Fitting a Minibinder to a Lipocalin-Like Protein from Niastella

A site that mixes hydrophobic side chains with acidic groups and exposed backbone poses two chemical problems at once. A binder must cover the nonpolar surface closely, and it must offer hydrogen bonds or countercharges to the polar groups that it takes out of water. The target here, a lipocalin-like domain-containing protein from Niastella, presents such a site to a 63-residue minibinder. All structures and binding effects described here are computed, not measured.

Target sequence: MKRTFTKFLVLALLAVTSFTACKKSSNDVLTVTKDNLAATYTIISVKAKAPNTPEQDVTSSNFDACEMDDQIILKNDFTATYVDAGTQCSPVGGGSDVWAYNNGILTIAGEDFTVKSLTRGTLVLEQTANISGFVVTVTSTYRRY

Starting binder: MKIYFFLRPKRRRRRRFAGRLEVSEAVLKEVDGRRYEVYNVSLRSNDGGRSFLFRLLIELENQ

Predicted complex (target, then binder):
């Protein structure tokens, strides 16, 4: 009987230490795959960059406070859902569409984005435009859940 | 040649997925003897909604 209790205590101690050592960082880089892209996203920031200029935060020009907690849900079945979560805007939004991923390009609702970075906690998407011969880059950062 | 961003912190809304960058035609403006090409840059969603993102001013060099 005493040997059984002793073995149980050792196993419990090892389980506790193993559990704490297995925590994953939000900064962990993920391979960009359908399975890893399938997640829930909220907007953090939108930034614009033109040649020879500092990058500019343009988030507040595009998002109201009530839109900052809205969710984009990408599912493994290639459905995309926009959820008007938290404090709702007027009018209330929401909707469904499709998404796809192929060779560095994430397509959501028919619009293409370059996947710049995917980590456990973030998705960074890039779009570009040529304006008067200058390449202007728009970078959107999402929190990933 | 210098490039400037102009922002304004308001919008009309509907929620939507992130959209395509849409760039207006240039509008020429002159301020204090300096000439600019002015562009409005917006995001256009698949439902036809458009939201302002920023205005870009490209200073033209005097020739």
């Amino acid at each position: 009987m005493k040997r059984t209790f002793t073995k149980f205590l050792v196993l419990a101690l090892l389980a506790v230490t193993s559990f704490t050592a297995c925590k994953k960082s939000s900064n962990d880089v993920l391979t960009v795959t359908k399975d890893n892209l399938a997640a829930t996203y909220t907007i953090i920031s939108v930034k614009a960059k033109a040649p020879n200029t500092p990058e500019q935060d343009v988030t507040s020009s595009n998002f109201d406070a009530c839109e900052m907690d809205d969710q984009i849900i990408l599912k493994n079945d290639f459905t995309a859902t926009y959820v008007d979560a938290g404090t709702q805007c007027s009018p209330v939004g929401g909707g469904s569409d499709v998404w796809a991923y192929n060779n560095g390009i994430l397509t959501i609702a028919g619009e293409d984005f370059t996947v710049k970075s995917l980590t456990r906690g973030t998705l960074v998407l890039e779009q570009t435009a040529n304006i008067s011969g200058f390449v202007v880059t728009v970078t959107s950062t999402y929190r990933r859940y | 040649m210098k490039i400037y961003f102009f922002l304004r912190p308001k919008r009309r809304r509907r929620r939507r997925f992130a959209g395509r960058l849409e760039v207006s035609e240039a509008v020429l403006k002159e301020v204090d003897g300096r000439r600019y090409e002015v562009y409005n840059v917006s995001l256009r969603s698949n439902d036809g909604g458009r939201s302002f993102l920023f205005r870009l001013l490209i200073e033209l060099e005097n020739q």

Each variant is made from the incumbent, the best binder so far, and is compared with it. Changes are always in the binder, and they carry forward only when the variant becomes the new incumbent.

The first variant changes proline 9 to serine and asparagine 46 to tyrosine. Versus the starting design, it is probably the weaker binder. Ser9 loses the proline's faint contact with target Ser60 and Ser61. Tyr46 settles against target Tyr82, Asp97 and Ala109, while binder Phe17 leaves target Ala80, Thr81 and Tyr82 for Ile43, Phe63 and Asp70. The new ring may be competing for a surface that Phe17 already covers.

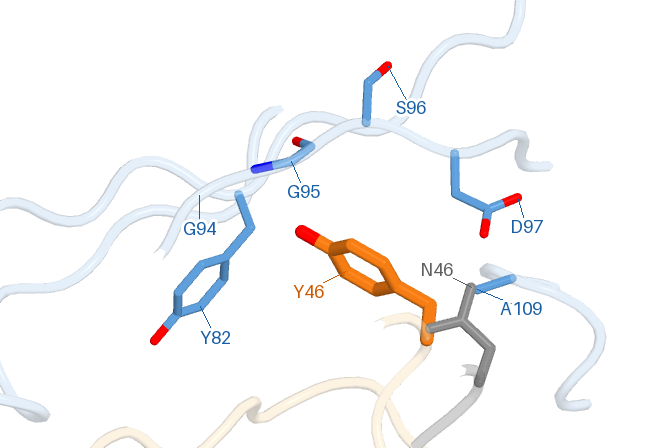
Asparagine 46 to tyrosine near target Tyr82, Asp97 and Ala109, with the old side chain gray, the new one orange and target residues blue. These views use one predicted model apiece and draw its polar contacts as dashes; the description keeps to bonds found in a majority of the models.

Given arginine 14 to histidine and phenylalanine 52 to glutamine, binding is expected to be greatly diminished. Arg14 rests on target Pro91 and Phe52 on target Ser61, whereas their replacements only graze Glu67 and Ser61, respectively. Contacts also lapse at binder Met1, Ile3 and Leu7, suggesting a disturbance that spreads beyond the changed positions.

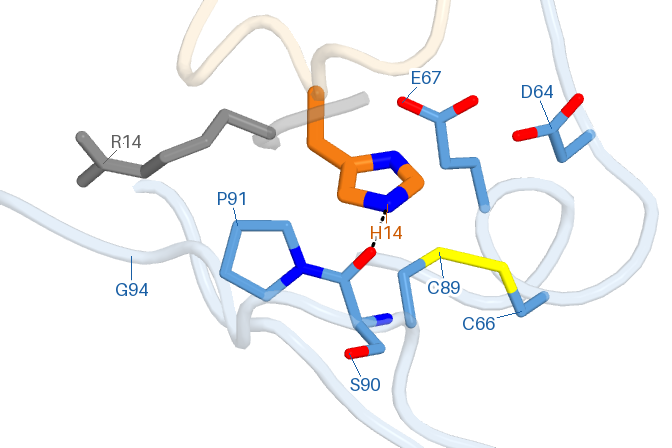
Arginine 14 to histidine, with target Glu67, Pro91 and Gly94.

The binder is next altered by arginine 20 to valine and glutamate 37 to leucine. Its predicted grip is loosened severely. In the incumbent, Arg20 forms a salt bridge with target Glu111, and Glu37 a hydrogen bond with target Ser132. Hydrocarbon side chains can make neither interaction, a plausible cause, but the variant cannot be placed reliably on the target, so its contacts are unknown.

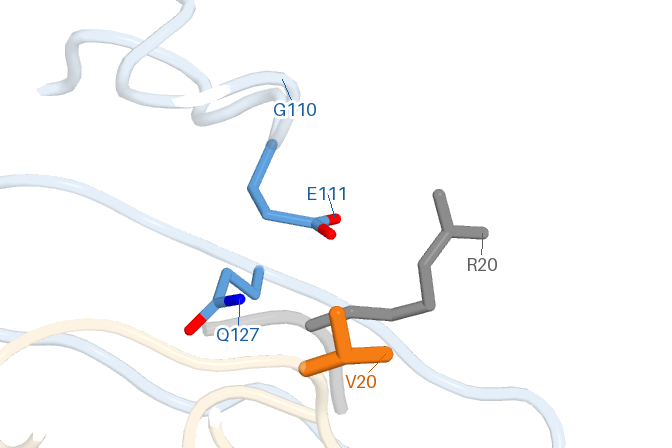
Arginine 20 to valine, laid onto the incumbent's pose beside target Gly110, Glu111 and Gln127.

For the variant with arginine 13 to asparagine and glutamate 37 to glutamine, computed affinity declines. Gln37 keeps the hydrogen bond to target Ser132. Asn13 gives up glancing contacts with target Glu67, Ser90 and Pro91, and binder Leu53 parts from target Val58. These small differences do not clearly explain the decline.

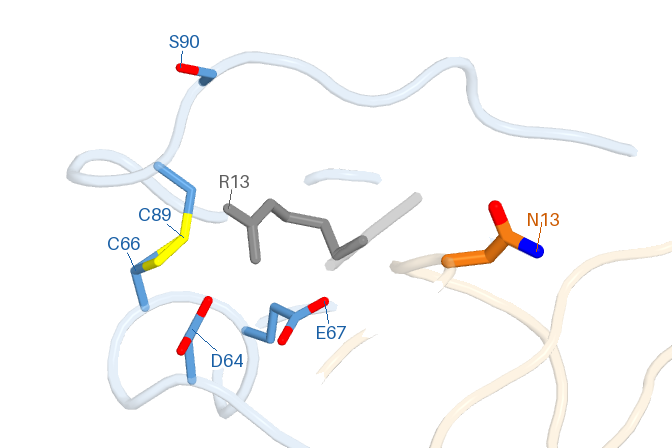
Arginine 13 to asparagine, with target Asp64, Glu67 and Ser90.

Judged against the incumbent, arginine 13 to lysine with isoleucine 58 to valine confers diminished predicted binding. Lys13 finds no lasting partner, while Val58 still meets target Phe134. Although binder Arg16 and Leu21 gain contacts, binder Tyr39 and Leu56 separate from target Ser132 and Ile131, respectively. The shorter valine may support this patch less well.

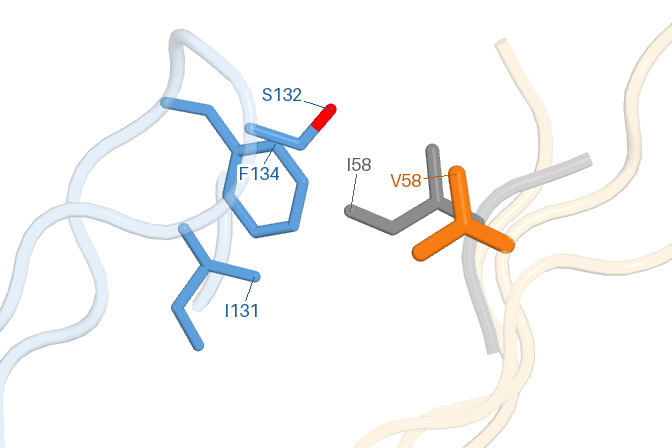
Isoleucine 58 to valine, with target Ile131, Ser132 and Phe134.

Alanine 18 to proline, made alone, reads as a gain for predicted binding. Alanine reaches only target Phe113, whereas the proline ring also meets Ile72 and Ile108. Binder Phe17 adds contact with target Gly95, and the backbone of binder Phe52 gains a hydrogen bond to target Asn62. Proline probably fills this hydrophobic spot better while restricting the loop's motion. This variant becomes the incumbent.

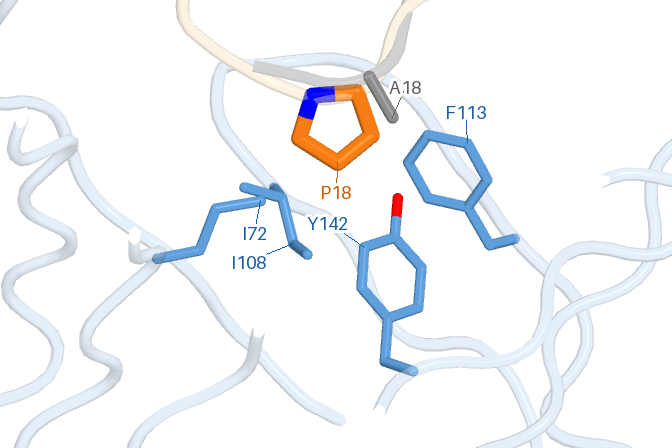
Alanine 18 to proline, with target Ile72, Ile108, Phe113 and Tyr142.

Versus the new incumbent, the variant with asparagine 46 to tryptophan and leucine 56 to valine is predicted to be the weaker binder. Val56 retains contact with target Ile131. Trp46 trades a hydrogen bond to the backbone of target Ala109 for broad contact that includes Ala80, Thr81 and Tyr82, the very residues that binder Phe17 now leaves. As with tyrosine, an aromatic ring here appears to gain its contacts by displacing a neighbor.

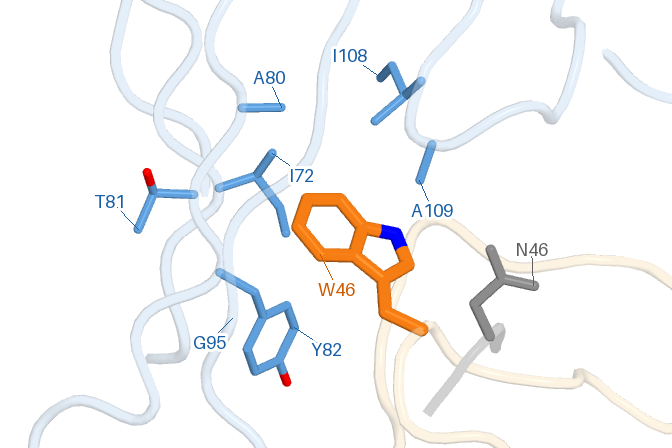
Asparagine 46 to tryptophan, with the old binder laid onto the new pose near target Ala80, Thr81, Tyr82 and Ala109.

Given arginine 11 to lysine, binding is expected to be essentially unaltered. The salt bridge to target Asp64 fades to a light touch, and binder Pro18 slips off target Ile108. Neither contact seems essential; a salt bridge often yields little when water can solvate both charges. The incumbent keeps Arg11.

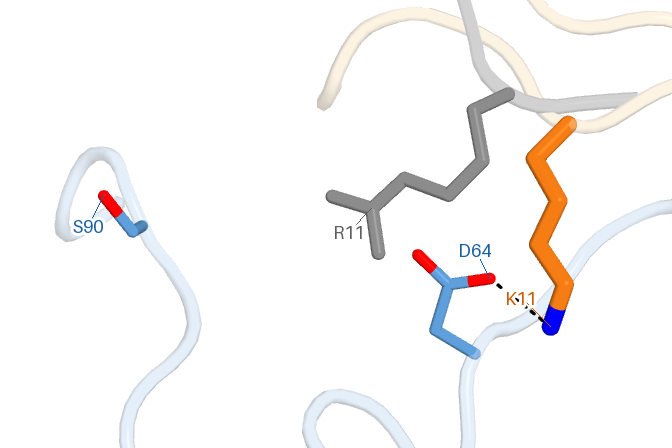
Arginine 11 to lysine, with target Asp64 and Ser90.

The binder is then altered by lysine 10 to proline and leucine 43 to glutamine. Its modelled grip is tightened. Lys10 has no stable partner, but Pro10 lies against target Ser61, Phe63 and Asp64. Leu43 only brushes the polar target residues Asn62 and Gln127, whereas the amide of Gln43 forms a hydrogen bond with Gln127. Either gain may outweigh the contacts shed by binder Phe17, Pro18 and Leu53, and both changes carry forward.

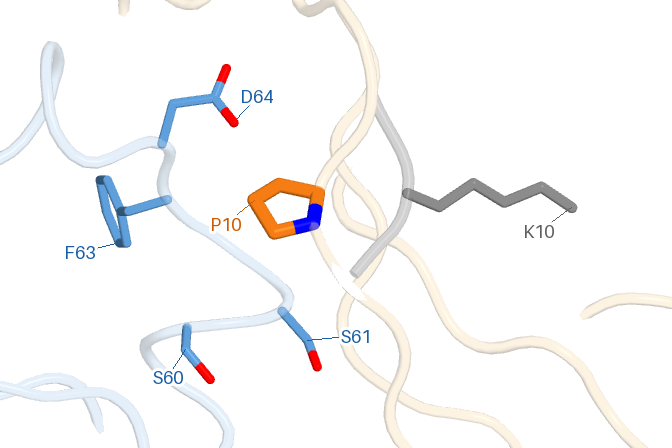
Lysine 10 to proline, with target Ser61, Phe63 and Asp64.

For the variant with arginine 8 to glutamate and asparagine 46 to arginine, predicted affinity improves. Position 8 bonds to target Ser61 through its backbone with either side chain. Arg46 replaces marginal contacts with a salt bridge to target Asp97 and a hydrogen bond to the backbone of target Ala109, while binder Phe17 keeps its place. A flexible cation seems to suit this acidic spot, although its effect is not separated from that of Glu8. Both changes enter the incumbent.

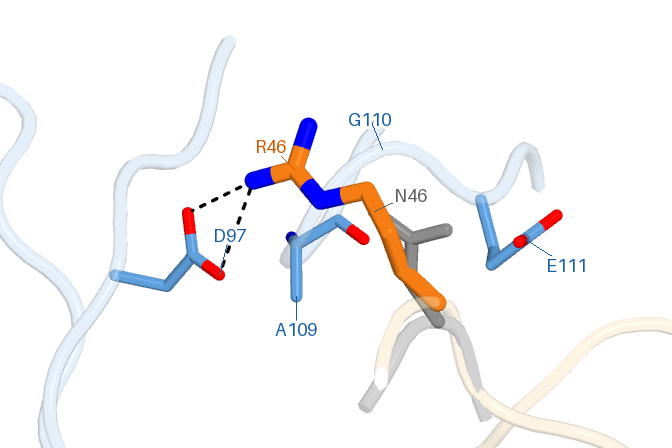
Asparagine 46 to arginine, with target Asp97, Ala109, Gly110 and Glu111.

Judged against this incumbent, isoleucine 3 to valine with phenylalanine 52 to lysine confers much poorer predicted binding. Ile3 spans target Ala50, Thr53 and Phe134, but valine, one carbon smaller, reaches only Thr53. Lys52 loses the backbone hydrogen bond to target Asn62, and binder Leu7 and Pro10 lose contacts along the same stretch. Two parts of the interface appear to weaken together.

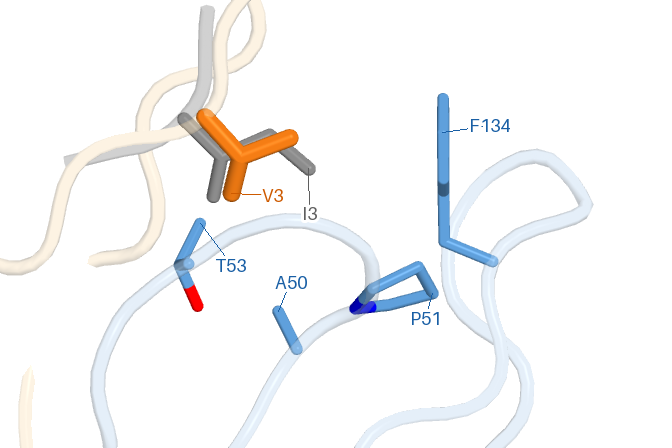
Isoleucine 3 to valine, with target Ala50, Thr53 and Phe134.

Leucine 7 to proline with phenylalanine 52 to lysine amounts to a large predicted loss for binding. Leu7 covers target Val58 and Ser61, whereas Pro7 merely skims Ser61. Lys52 again lacks the bond to target Asn62, and binder Pro10 lifts from target Phe63 and Asp64. Proline's short reach and constrained backbone may be a poor fit at position 7.

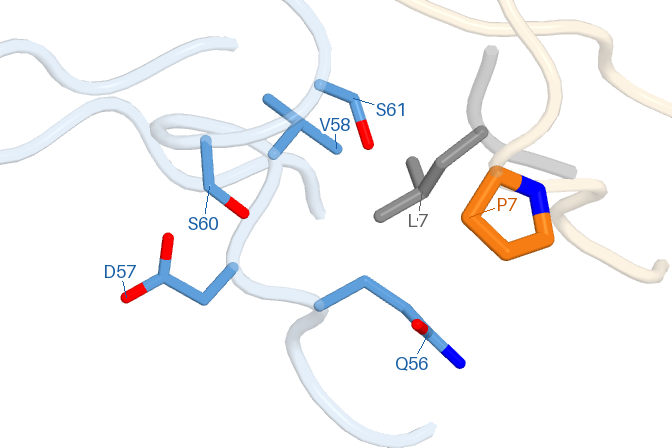
Leucine 7 to proline, with target Gln56, Val58 and Ser61.

Versus the incumbent, the variant with arginine 15 to leucine and phenylalanine 52 to lysine is predicted to bind about equally well. Leu15 gives up an extensive network, including hydrogen bonds to target Asn62 and a salt bridge to target Glu67. However, binder Arg13 moves onto target Asn62 and Phe63, perhaps compensating, and Lys52 here preserves the backbone bond to Asn62. A ring at position 52 is therefore not always required. Neither change is kept.

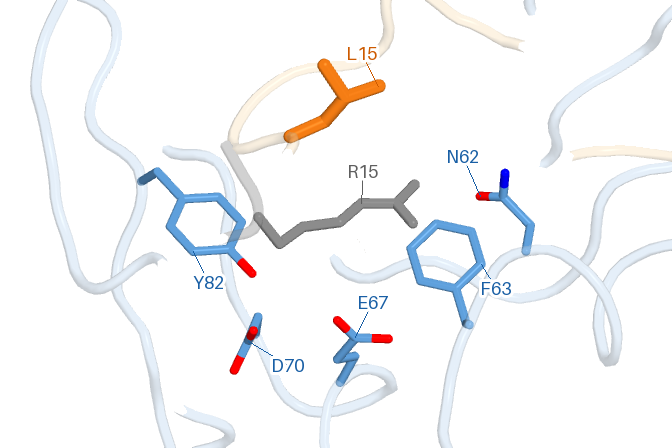
Arginine 15 to leucine, with target Asn62, Phe63, Glu67 and Tyr82.

Given phenylalanine 52 to lysine and leucine 56 to phenylalanine, binding is expected to be sharply diminished. Phe56 extends beyond target Ile131 to Ala50, Phe134 and Val136. Yet Lys52 hardly meets target Ser61 and Asn62, and binder Pro10, Arg14 and Arg15 all lose interactions. Wider hydrophobic contact at one position need not improve the interface as a whole.

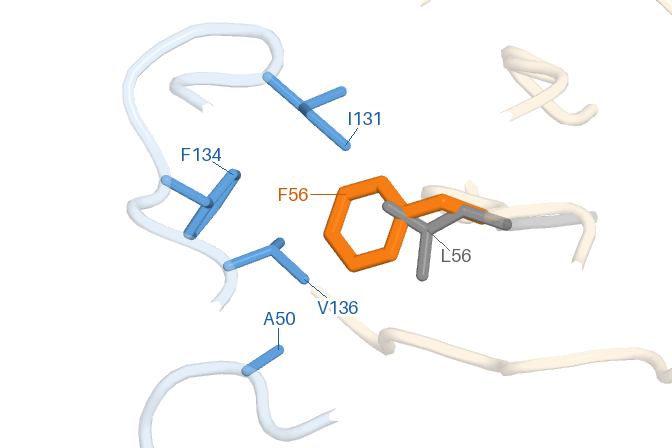
Leucine 56 to phenylalanine, with target Ala50, Ile131, Phe134 and Val136.

The binder is altered by phenylalanine 5 to valine and arginine 15 to tyrosine. Its computed grip is greatly loosened. Phe5 lies across target Ala48, Lys49, Ala50 and Gln56, of which valine retains only Gln56. Tyr15 exchanges the arginine's network for a backbone hydrogen bond to target Tyr82. Since Arg15 can be replaced without clear cost in another variant, suspicion falls on the loss of Phe5, though tyrosine may do harm of its own.

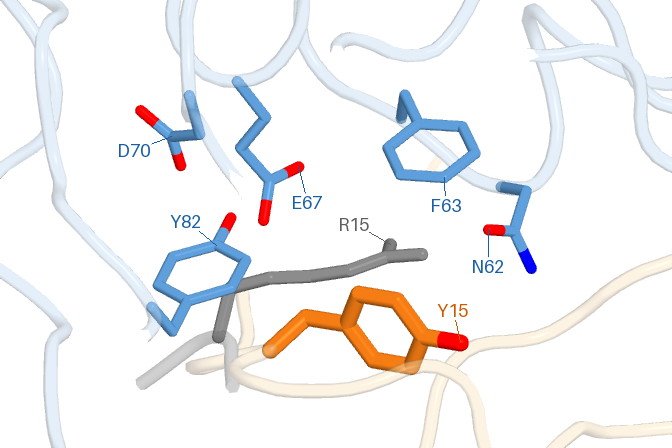
Arginine 15 to tyrosine, with target Asn62, Glu67 and Tyr82.

For the glycine 19 to asparagine variant, modelled affinity declines steeply. The backbone hydrogen bond to target Gln127 survives, but binder Leu7 and Glu8 lose their hold on target Ser61, and binder Arg14 its bond to target Gly94. The local contact does not explain the loss. Glycine may allow a backbone shape or close approach that asparagine does not.

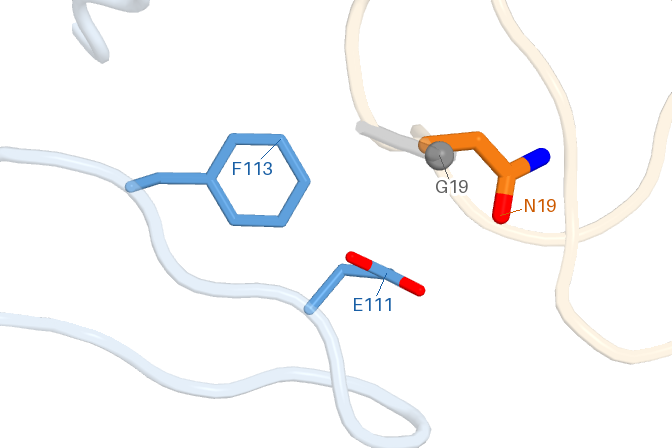
Glycine 19 to asparagine, with target Glu111 and Phe113.

Judged against the incumbent, leucine 53 to glutamine confers weaker predicted binding. Leucine sits against target Asn62 and Val138, with its backbone bonded to Ser61; glutamine offers only a backbone bond to Asn62. Binder Arg15 gains salt bridges to target Asp70 and Asp84, but binder Glu8 and Pro10 lose contacts. A polar amide is probably a poor cover for the target's valine.

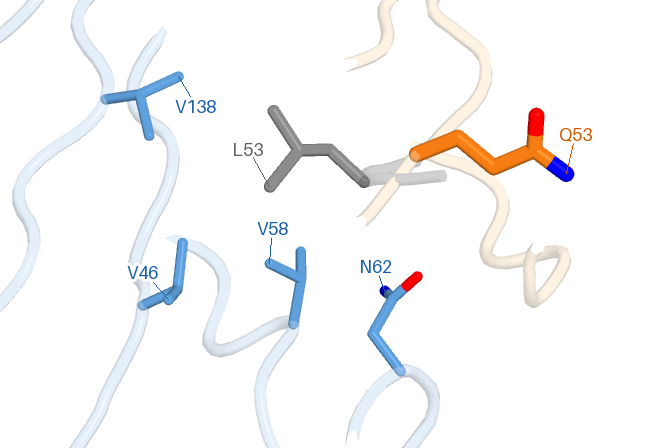
Leucine 53 to glutamine, with target Val46, Val58, Asn62 and Val138.

Arginine 15 to leucine with tyrosine 39 to histidine makes little difference to predicted binding. His39 stays against target Ile131 and forms a hydrogen bond with target Ser132. Leu15 again forfeits the arginine's network, while binder Arg13 takes up target Phe63 and Glu67, and binder Arg16 takes up target Tyr82. Neighboring arginines seem able to stand in for Arg15. The incumbent stays.

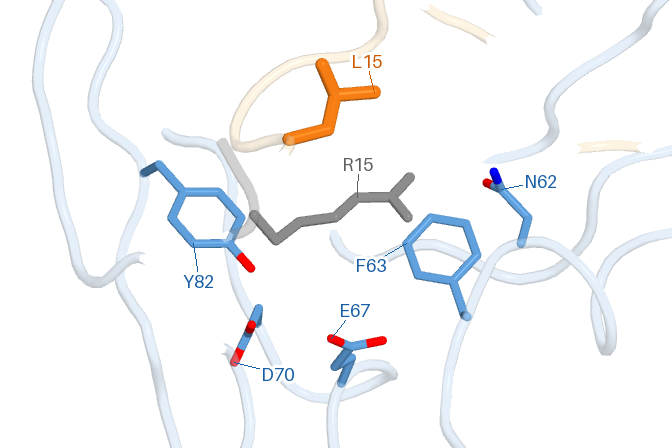
Arginine 15 to leucine, with target Phe63, Glu67, Asp70 and Tyr82.

Versus the incumbent, the variant with proline 18 to tyrosine and phenylalanine 54 to methionine is predicted to be by far the weaker binder. Pro18 fits against target Ile72 and Phe113, and Phe54 against target Ala48, Val58 and Val138. No dependable arrangement of the variant complex emerges, so crowding by tyrosine and poorer coverage by methionine remain conjectures.

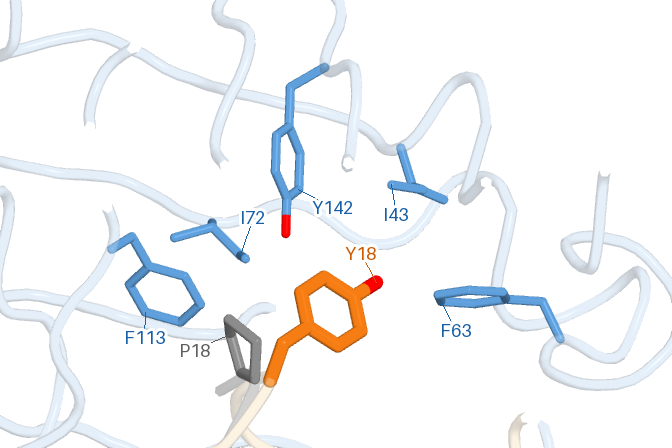
Proline 18 to tyrosine, with target Phe63, Ile72, Phe113 and Tyr142.

The best design overall carries arginine 8 to glutamate, lysine 10 to proline, alanine 18 to proline, leucine 43 to glutamine and asparagine 46 to arginine. It is predicted to bind far better than the starting design, and its interface is modelled with confidence.

Final binder: MKIYFFLEPPRRRRRRFPGRLEVSEAVLKEVDGRRYEVYNVSQRSRDGGRSFLFRLLIELENQ

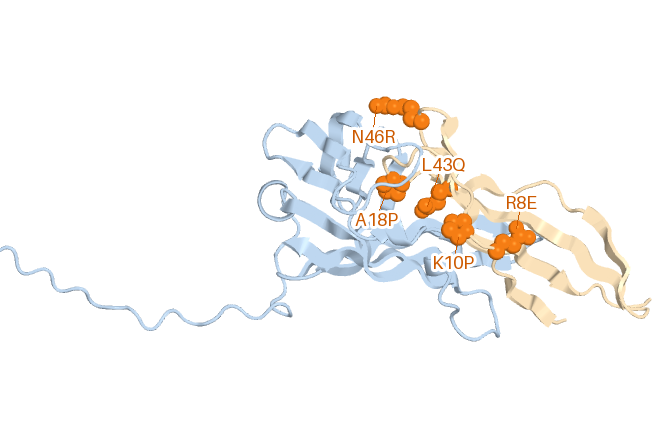
The final complex, with the target pale blue, the binder pale orange and side chains that differ from the start as orange spheres.

Against this target, the predictions favor a broad hydrophobic face. Binder Ile3 and Phe5 cover the surface around target Ala50, binder Leu7, Leu21, Leu53 and Phe54 cover the region of target Val58 and Val138, and binder Leu56 and Ile58 meet target Ile131 and Phe134. In the binder's long loop, they favor Phe17 against target Ala80 to Tyr82, a compact proline at 18 and glycine at 19. The last two preferences, like that for leucine at 53, rest on single changes and are the best supported.

Around that face, the predictions favor matched polar groups: binder Arg20 and Arg46 opposite target Glu111 and Asp97, and binder Glu37 and Gln43 bonded to target Ser132 and Gln127. They also favor a close fit along target Ser61 to Asp64, supplied by binder Pro10 and the backbone of positions 8, 52 and 53. Binder positions 11, 15 and 39 show some latitude.

The predictions argue against aromatic rings at binder position 46 that displace Phe17, against giving up Gly19, and against shortening the hydrophobic side chains or making them polar. Replacing Phe52 is risky, though tolerated in the variant that keeps its backbone bond. Most of these cautions come from paired changes, and together they suggest that a new contact helps most when the main existing ones stay in place.